Side-chain substitutions in a minibinder against a PIN domain-containing protein

The target is a PIN domain-containing protein from Coriobacteriia, and the sequence here may be a single domain of it. Its site is a largely helical surface where nonpolar patches lie among charged side chains, many of them acidic.

Target sequence: MPSQQTSLLVDTNIWLDYFLANRPAHAAAMSFMLFAHEHGYPLLYPTAIVKDVFYLTANAFKRDMCNENGRLTERDAAAATEIAWGCVGNMREQATAVGSDESDLWTACGLCNLHNDLEDNLIVAAAQRSNATYLITSDELLIKHAPVAALTPSDALTLLQADMA

Starting minibinder, 65 residues: MDISGLTEKEKEKLKNFYLFPVRAFMKRLKKIKDKELVKKVAETVKRAFGMPESFFKEFIKQLKE

A model of the two together, with the target as the first chain:
């Protein structure tokens, strides 16, 4: 029988930190993600966040190109879109999608009095339903209050490195 | 970046650090006939992931097959 292994559900903002080098948390996200990949830790993501990653990375790259060049050409926009598709492809190559279930909505609505953010609550629901060991997030309220073990990428990296020592 | 003093295992870890995030982009870029679009995407990816020139040259080489 396979042994139980630590699994890590990675929220939307951590994927953005990973893909977007100009974000302050990029280095921490990159180090965590590459360590997890190198050591074979299962990475998970809710399928529902994929559209957010696609549009937010496309828009971030379009904005960066426009700021740098003073305008956004059709070729620049096409390049940004190709990069966004590549980000989705990267997620699919290195992580496993957690499909949506109606029970996620029930759980998310049940959490509204504790945490008033539907997207965060849907991510918590996915982490619970998938039995993820840790939710990886930078949200301090989730880390303090969510009914799942939640860690920043830096804290997760430190914990995983210590477990291997 | 000078990688000449690294073992093959260390080189492979560095390659994974820079090339693994972009592997999916490579699959897409190989299908694109517009060479100027390919060039712009590749340059943006190099910048986005802080890719050293030596690994960018390898990335470009693999795009050409």
């Amino acid at each position: 029988m396979p042994s139980q292994q630590t699994s890590l559900l990675v929220d939307t903002n951590i994927w953005l930190d990973y893909f977007l080098a100009n974000r302050p948390a990029h280095a921490a996200a990159m180090s965590f993600m590459l360590f997890a990949h190198e050591h074979g830790y299962p990475l998970l993501y809710p399928t529902a966040i994929v559209k957010d990653v696609f549009y937010l990375t496309a828009n971030a790259f379009k904005r960066d190109m426009c700021n740098e060049n003073g305008r956004l050409t059709e070729r620049d926009a096409a390049a940004a879109t190709e990069i966004a598709w590549g980000c989705v492809g990267n997620m699919r190559e290195q992580a496993t999608a957690v499909g949506s279930d109606e029970s996620d909505l029930w759980t998310a609505c049940g959490l509204c009095n504790l945490h008033n953010d539907l997207e965060d609550n849907l991510i918590v629901a996915a982490a619970q339903r998938s039995n993820a060991t840790y939710l990886i997030t930078s949200d301090e309220l989730l880390i303090k209050h969510a009914p799942v073990a939640a860690l920043t990428p830096s804290d997760a990296l430190t914990l995983l490195q210590a477990d291997m020592a | 970046m000078d990688i000449s003093g690294l073992t093959e295992k260390e080189k492979e870890k560095l390659k994974n650090f820079y090339l693994f995030p972009v592997r999916a982009f490579m699959k897409r870029l190989k299908k694109i006939k517009d060479k100027e679009l390919v060039k712009k995407v590749a340059e943006t990816v190099k910048r986005a992931f802080g890719m050293p020139e030596s690994f960018f040259k390898e990335f470009i080489k693999q795009l050409k097959e």

All structures and binding outcomes here are computed predictions, and none comes from an assay. Each round makes substitutions in the incumbent, the best binder design so far.

1. Is the variant with alanine 24 to leucine and phenylalanine 49 to isoleucine predicted to bind more strongly than the starting design? No, about equally, so the start remains the incumbent. In the binder's first helix, Leu24 reaches target Glu93, whereas alanine lies against target Gly89. In the second helix, Ile49 gives up phenylalanine's contact with target Met30 and only grazes target Ala21. The changes may each be minor, or they may cancel.

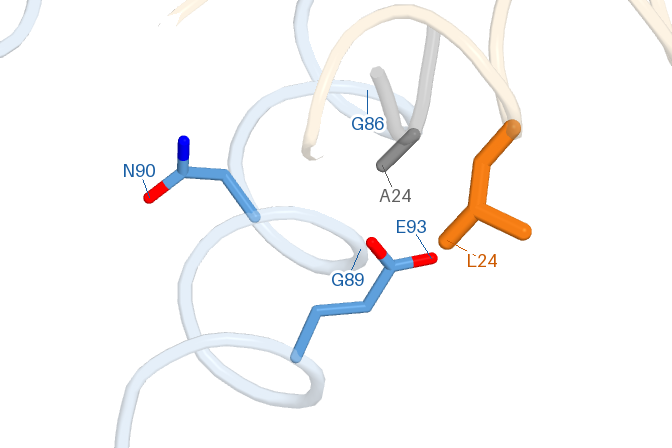
Alanine 24 to leucine, with the old side chain gray, the new one orange, and target Gly86, Gly89, Asn90 and Glu93 blue. These views use one predicted model apiece and draw its polar contacts as dashes; the text follows the consensus of the predictions, so the two can differ.

2. What is the predicted effect on binding of glycine 50 to lysine with lysine 57 to glutamate? Neutral, and the incumbent stays. Position 50 lies in a binder loop and position 57 in the third helix. Neither holds a lasting contact with the target before or after, which probably explains why their charges matter little.

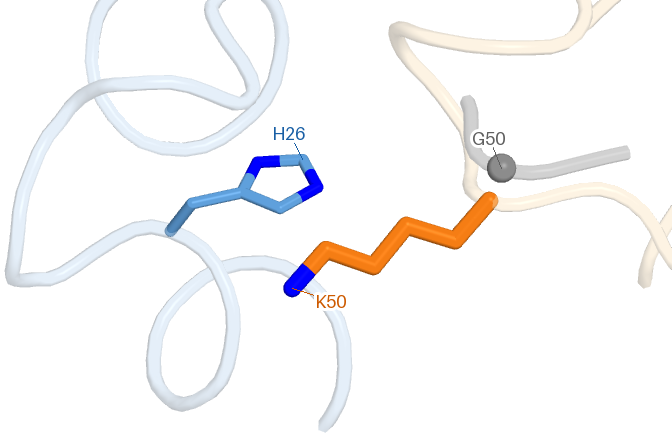
Glycine 50 to lysine, shown with target His26.

3. Would aspartate 34 to asparagine with lysine 40 to phenylalanine leave binding unaffected? No, predicted binding drops, and the pair is discarded. In the incumbent, loop residue Asp34 forms a salt bridge with target Arg75, and Lys40 in the second helix forms one with target Asp76. Neutral replacements cannot keep these charge pairs. That is a possible cause, but the variant cannot be placed reliably on the target, so its contacts are unknown.

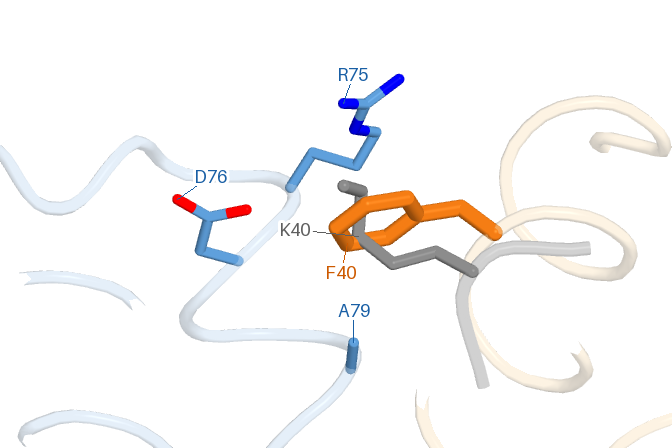
Lysine 40 to phenylalanine, shown with target Arg75, Asp76 and Ala79.

4. Does phenylalanine 25 to alanine with phenylalanine 49 to proline give a stronger predicted binder? No, a weaker one, so the incumbent stands. Its first-helix Phe25 rests on target Ile83, Gly86 and Cys87, and its Phe49 on target Met30. Alanine removes most of a nonpolar side chain, and proline can disturb a helix. Either could hurt, though the variant's position on the target is too uncertain to tell.

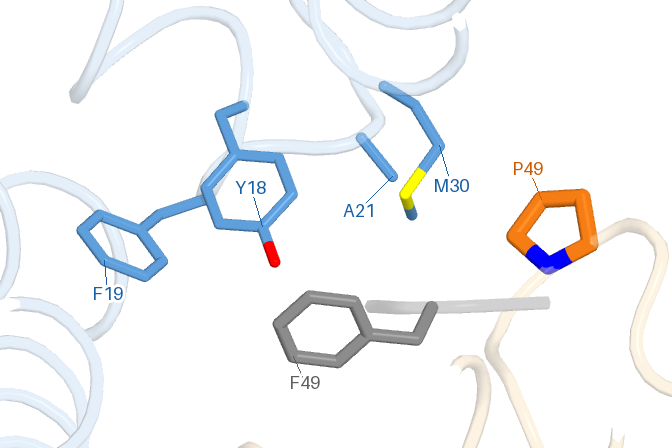
Phenylalanine 49 to proline, laid onto the earlier design's pose, with target Tyr18, Phe19, Ala21 and Met30.

5. How does phenylalanine 17 to aspartate with proline 21 to lysine affect predicted binding? Very positively, and this variant becomes the incumbent. In the first helix, Asp17 touches target Leu34 as phenylalanine does. Lys21 keeps the backbone hydrogen bond to target Asn90, adds one to the backbone of target Tyr18, and lies along target Tyr18, Phe19 and Met30. Elsewhere, the binder's own Tyr18 meets target Met30, and its Arg47 pairs with target Asp64. Lysine's reach and the removal of a helical proline plausibly drive the gain, although neither substitution is tested alone.

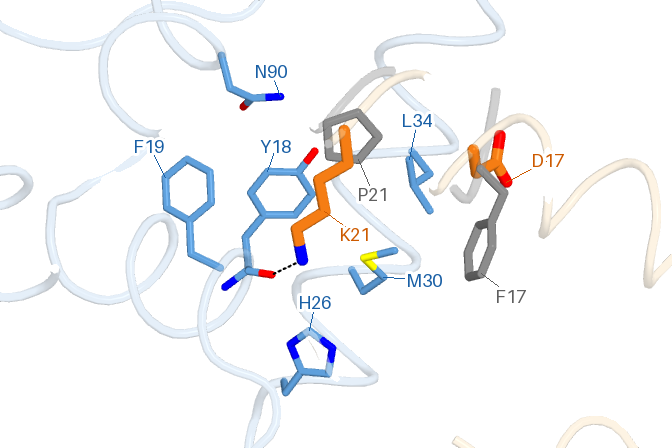
Proline 21 to lysine and phenylalanine 17 to aspartate, with target Tyr18, Phe19, Met30, Leu34 and Asn90.

6. Is it true that valine 41 to alanine with phenylalanine 49 to methionine would leave binding unchanged? No, predicted binding rises, and both are carried forward. In the second helix, Val41 touches target Ala79, Glu82 and Ile83, while alanine keeps only the isoleucine contact. Met49 retains target Phe19 but loses target Phe61. Binder Ala24 and Phe25 gain contacts as Ile32, Glu36 and Leu37 lose some. A smaller residue and a more flexible one may let the helices settle differently, but the contacts give no clear explanation.

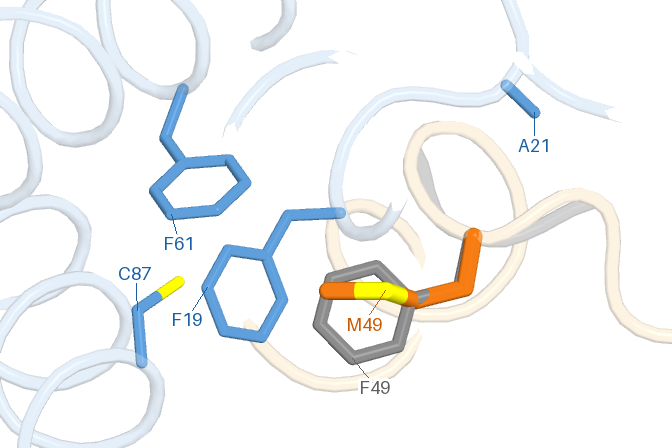
Phenylalanine 49 to methionine, with target Phe19, Ala21, Phe61 and Cys87.

7. Is the variant with phenylalanine 20 to leucine and alanine 24 to asparagine expected to bind more tightly? No, it is equivalent and is not kept. In the first helix, Leu20 holds on to target Gln94 but loses the ring's contact with target His37. Asn24 adds hydrogen bonds to target Asn90 and Glu93, while binder Lys21 loses its bond to target Tyr18. Gains and losses may offset each other.

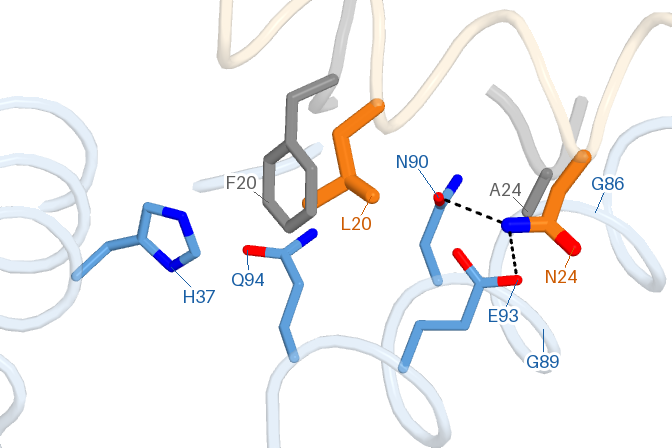
Alanine 24 to asparagine and phenylalanine 20 to leucine, with target His37, Asn90, Glu93 and Gln94.

8. What does leucine 29 to arginine with arginine 47 to lysine do to predicted binding? The effect is strongly negative, and the incumbent stays. First-helix Leu29 only brushes target Ile83, and arginine there finds no stable partner. Second-helix Arg47 bridges to target Asp64 and Glu68, whereas lysine keeps only the latter. The lost bridge may contribute, and a charge in place of leucine may also upset packing within the binder.

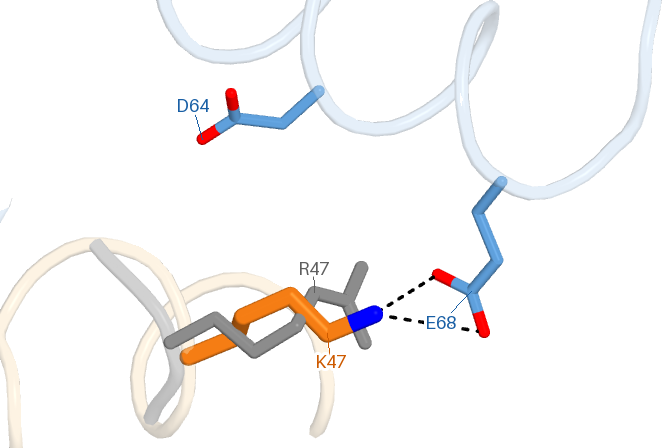
Arginine 47 to lysine, with target Asp64 and Glu68.

9. Would binding be unaffected by aspartate 17 to phenylalanine with lysine 40 to isoleucine? No, it is predicted to rise sharply, making this the new incumbent. Where Asp17 touches only target Leu34, the restored ring spreads across target Tyr18, Met30, Met33, Leu34 and His37. Ile40 trades lysine's salt bridge with target Asp76 for packing against target Met65, Arg75 and Ala79. Both substitutions appear to bury more nonpolar surface, and their shares of the gain cannot be separated.

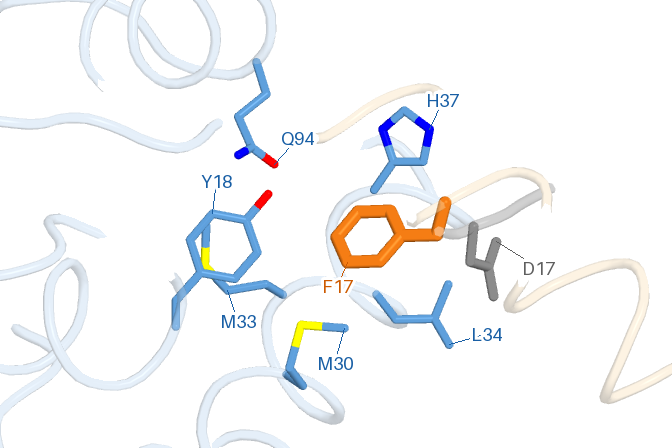
Aspartate 17 to phenylalanine, with target Tyr18, Met30, Met33, Leu34 and His37.

10. Does phenylalanine 17 to arginine with methionine 49 to arginine make a stronger predicted binder? No, a far weaker one, which is set aside. Arg17 pairs with target Glu38 but abandons the ring's whole patch, and Arg49 leaves target Phe19 to hydrogen-bond with target Tyr18. The binder shifts, and its Lys13 loses the salt bridge to target Glu38. The new polar contacts seem a poor exchange for nonpolar packing.

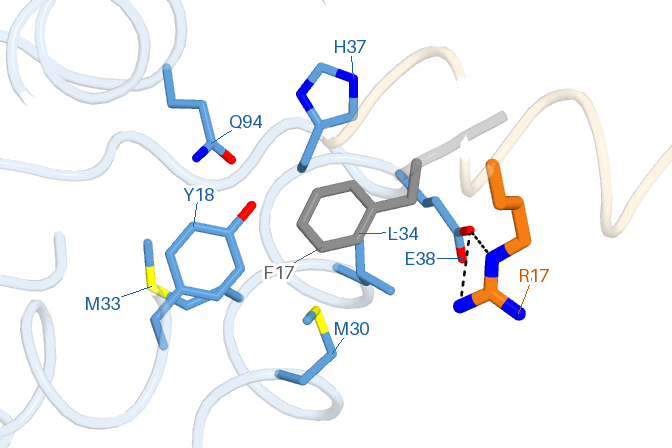
Phenylalanine 17 to arginine, with target Tyr18, Met30, Leu34, His37 and Glu38.

11. What is the predicted effect of leucine 37 to methionine with arginine 47 to lysine? Neutral, so neither is kept. Second-helix Met37 preserves leucine's contacts with target Arg75, Ala78 and Ala79 and adds target Glu82. Lys47 again loses the bridge to target Asp64. Unless methionine is compensating, that loss is cheap, which points to binder Arg29 as the likelier problem in round 8.

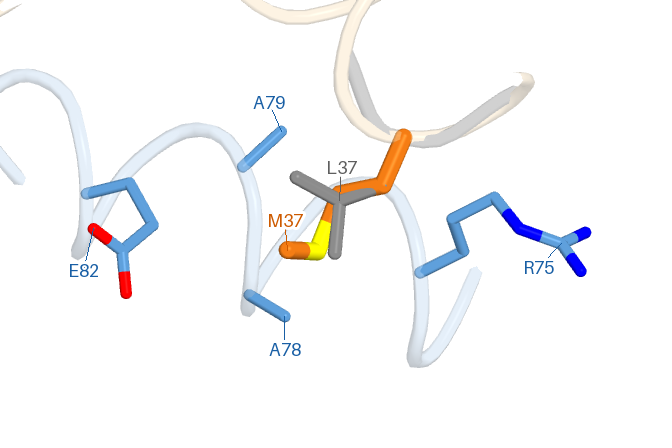
Leucine 37 to methionine, with target Arg75, Ala78, Ala79 and Glu82.

12. Is it true that lysine 13 to tyrosine with isoleucine 40 to arginine would leave binding as it is? No, modelled binding drops, and the incumbent holds. First-helix Tyr13 still touches target Glu38 but cannot form lysine's salt bridge. Arg40 gains a bridge to target Asp76 at the expense of packing on target Met65, Arg75 and Ala79. This roughly reverses the exchange in round 9, though either substitution could be responsible.

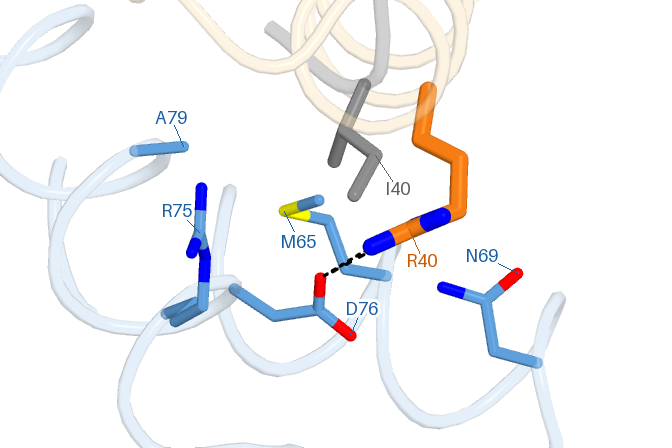
Isoleucine 40 to arginine, with target Met65, Arg75, Asp76 and Ala79.

13. Is the variant with methionine 1 to leucine and alanine 24 to leucine predicted to outbind the incumbent? No, they are level, and the incumbent stays. At the binder's N-terminus, Leu1 keeps target Met30 and adds target His26 and Ala27. Leu24 keeps target Gly89 and adds target Glu93. These extra contacts may be too exposed to water to count for much.

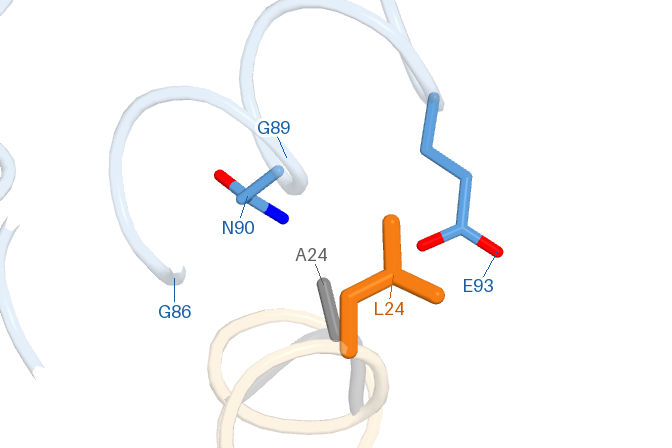
Alanine 24 to leucine, with target Gly86, Gly89, Asn90 and Glu93.

14. What is the computed effect on binding of phenylalanine 17 to tyrosine with lysine 21 to histidine? Negative, so both are dropped. Tyr17 hydrogen-bonds to target Tyr18 but loses target Met33. His21 bonds to target Tyr18 and Asn90, yet lacks lysine's contact with target Met30 and its bond to the backbone of target Tyr18. A hydroxyl may be costly in a nonpolar patch, or histidine may fit less well than a long, flexible lysine.

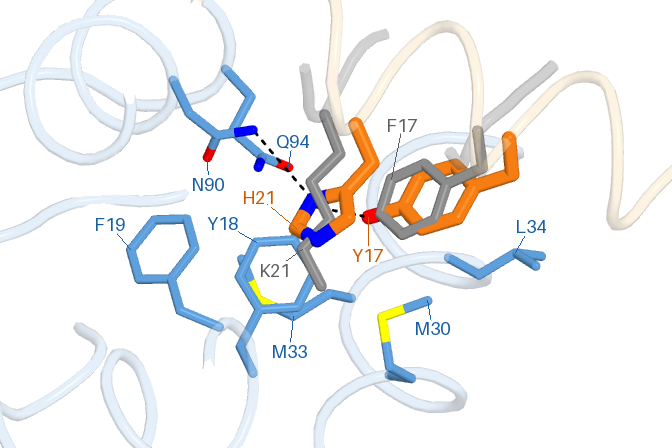
Phenylalanine 17 to tyrosine and lysine 21 to histidine, with target Tyr18, Phe19, Met30, Met33 and Asn90.

15. Would arginine 23 to lysine with alanine 48 to methionine leave predicted binding unaffected? Yes, essentially, and the incumbent remains. First-helix Arg23 forms a salt bridge with target Glu93, which lysine scarcely reaches. Second-helix Met48 keeps the backbone hydrogen bond with target Ala21 and the contact with target Phe61, adding target Ala60 and Asp64. The added packing may balance the lost bridge, or both may be minor.

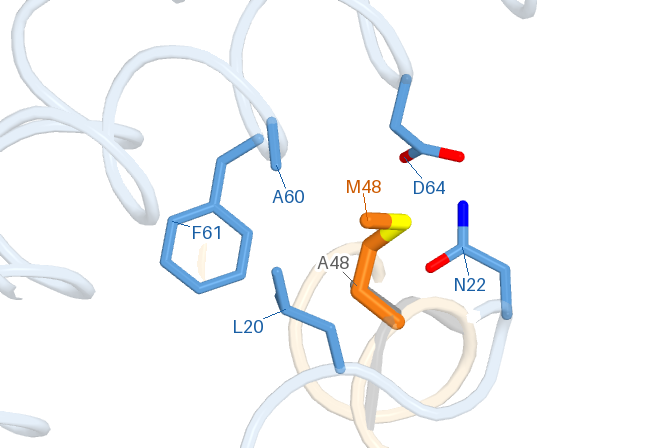
Alanine 48 to methionine, with target Ala60, Phe61 and Asp64.

16. Does isoleucine 40 to threonine with threonine 44 to serine strengthen predicted binding? No, it is equivalent, and neither is adopted. Thr40 keeps target Met65 and Ala79 but loses target Arg75. A turn along the helix, Ser44 gives up target Phe61 and Ile83, keeps target Met65 and hydrogen-bonds to target Asp64. Threonine branches like isoleucine, which may preserve enough packing at position 40.

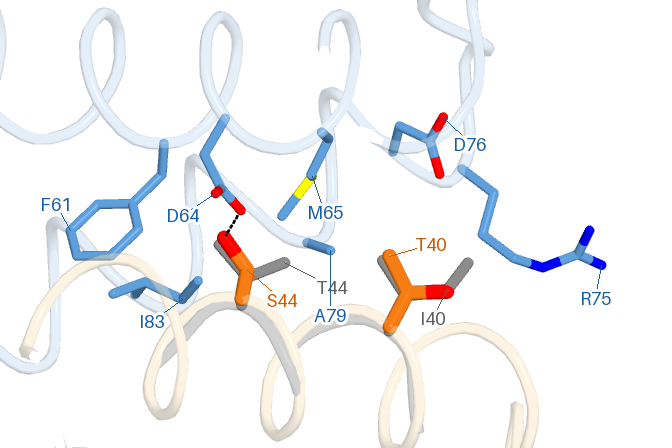
Threonine 44 to serine and isoleucine 40 to threonine, with target Phe61, Asp64, Met65, Ala79 and Ile83.

17. What effect is expected from phenylalanine 25 to leucine with alanine 48 to asparagine? A neutral one, leaving the incumbent in place. Leu25 contacts target Glu82 and Ile83 just as phenylalanine does, suggesting that nonpolar bulk can serve without a ring. Asn48 keeps alanine's contacts and adds a hydrogen bond to target Asp64, perhaps offset by contacts lost at binder Lys21 and Ile40.

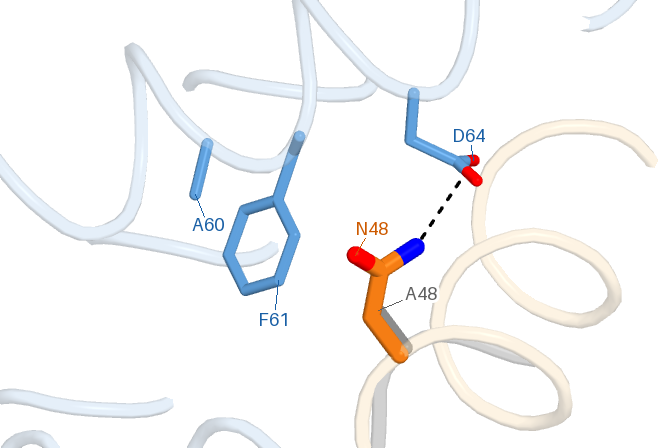
Alanine 48 to asparagine, with target Ala60, Phe61 and Asp64.

18. Is the variant with alanine 24 to glutamine and valine 45 to phenylalanine a stronger predicted binder? No, a comparable one, and it is not carried forward. Gln24 stays against target Gly89 and hydrogen-bonds to target Glu93, while second-helix Phe45 only skims target Ile83, on which valine rests. A surface hydrogen bond competes with water, which may be why it brings no evident gain.

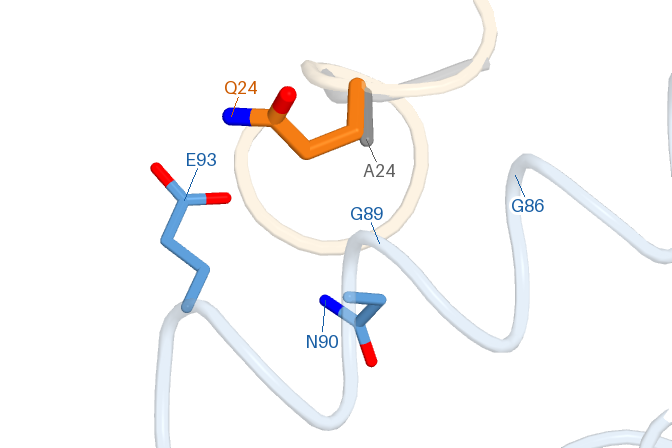
Alanine 24 to glutamine, with target Gly86, Gly89, Asn90 and Glu93.

19. Is it true that methionine 1 to phenylalanine with phenylalanine 20 to glutamine would leave binding unaffected? No, predicted binding falls, and the incumbent stays. Phe1 keeps target Met30 and adds target Ala27. Phe20 lies against target His37, Glu93 and Gln94, whereas glutamine makes only glancing contact there. Losing that packing is the likelier cause, although the pair is not separated.

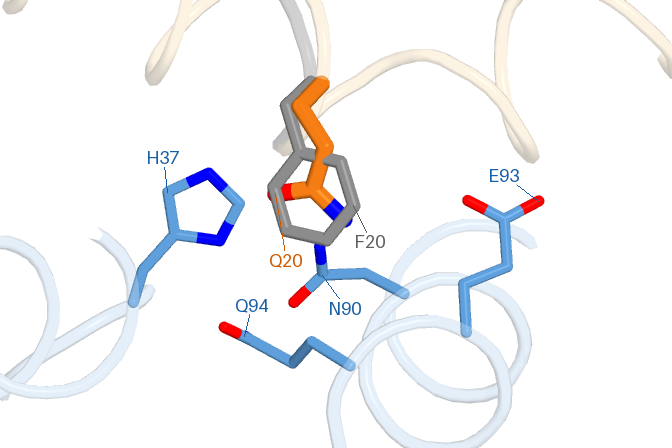
Phenylalanine 20 to glutamine, with target His37, Asn90, Glu93 and Gln94.

The best design overall is the one from round 9: MDISGLTEKEKEKLKNFYLFKVRAFMKRLKKIKDKELVKIAAETVKRAMGMPESFFKEFIKQLKE

It differs from the start by proline 21 to lysine, lysine 40 to isoleucine, valine 41 to alanine and phenylalanine 49 to methionine, with position 17 back at phenylalanine. It is predicted to bind far better than the start, and its interface is modelled with confidence.

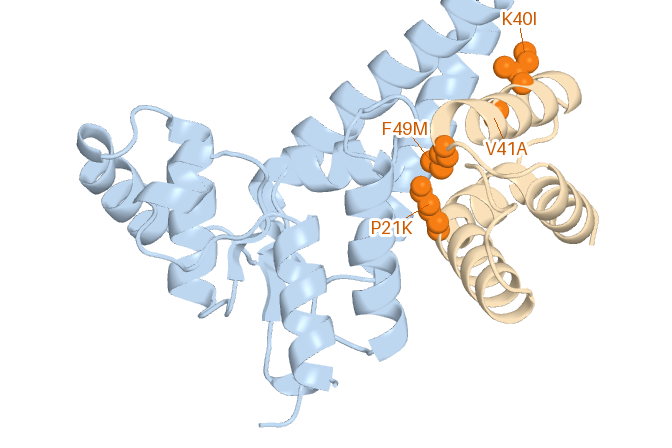
The whole final complex, with the target pale blue, the binder pale orange, and side chains that differ from the start as orange spheres.

Because substitutions come in pairs, what this target wants at any one position is an inference. On the binder's first helix, the predictions favor phenylalanine at 17 for the patch around target Met30, Met33 and Leu34, and lysine at 21 to lie along target Tyr18 and Phe19 and bond to the backbone there. Positions 20 and 25 suit sizeable nonpolar side chains, either phenylalanine or leucine. On the second helix, the predictions favor isoleucine or threonine at 40 against target Met65 and Ala79, and a small alanine at 41 together with methionine at 49 against target Phe19.

Around this core, the best design pairs binder Lys13, Arg28, Asp34 and Arg47 with target Glu38, Glu82, Arg75 and Glu68, respectively. Binder positions 24 and 48 accept larger side chains without predicted benefit. The changes to avoid are those seen in weaker predicted binders: arginine at 17, 29, 40 or 49, tyrosine at 17 with histidine at 21, glutamine at 20, alanine at 25, proline at 21 or 49, and loss of the charge at 13 or 34.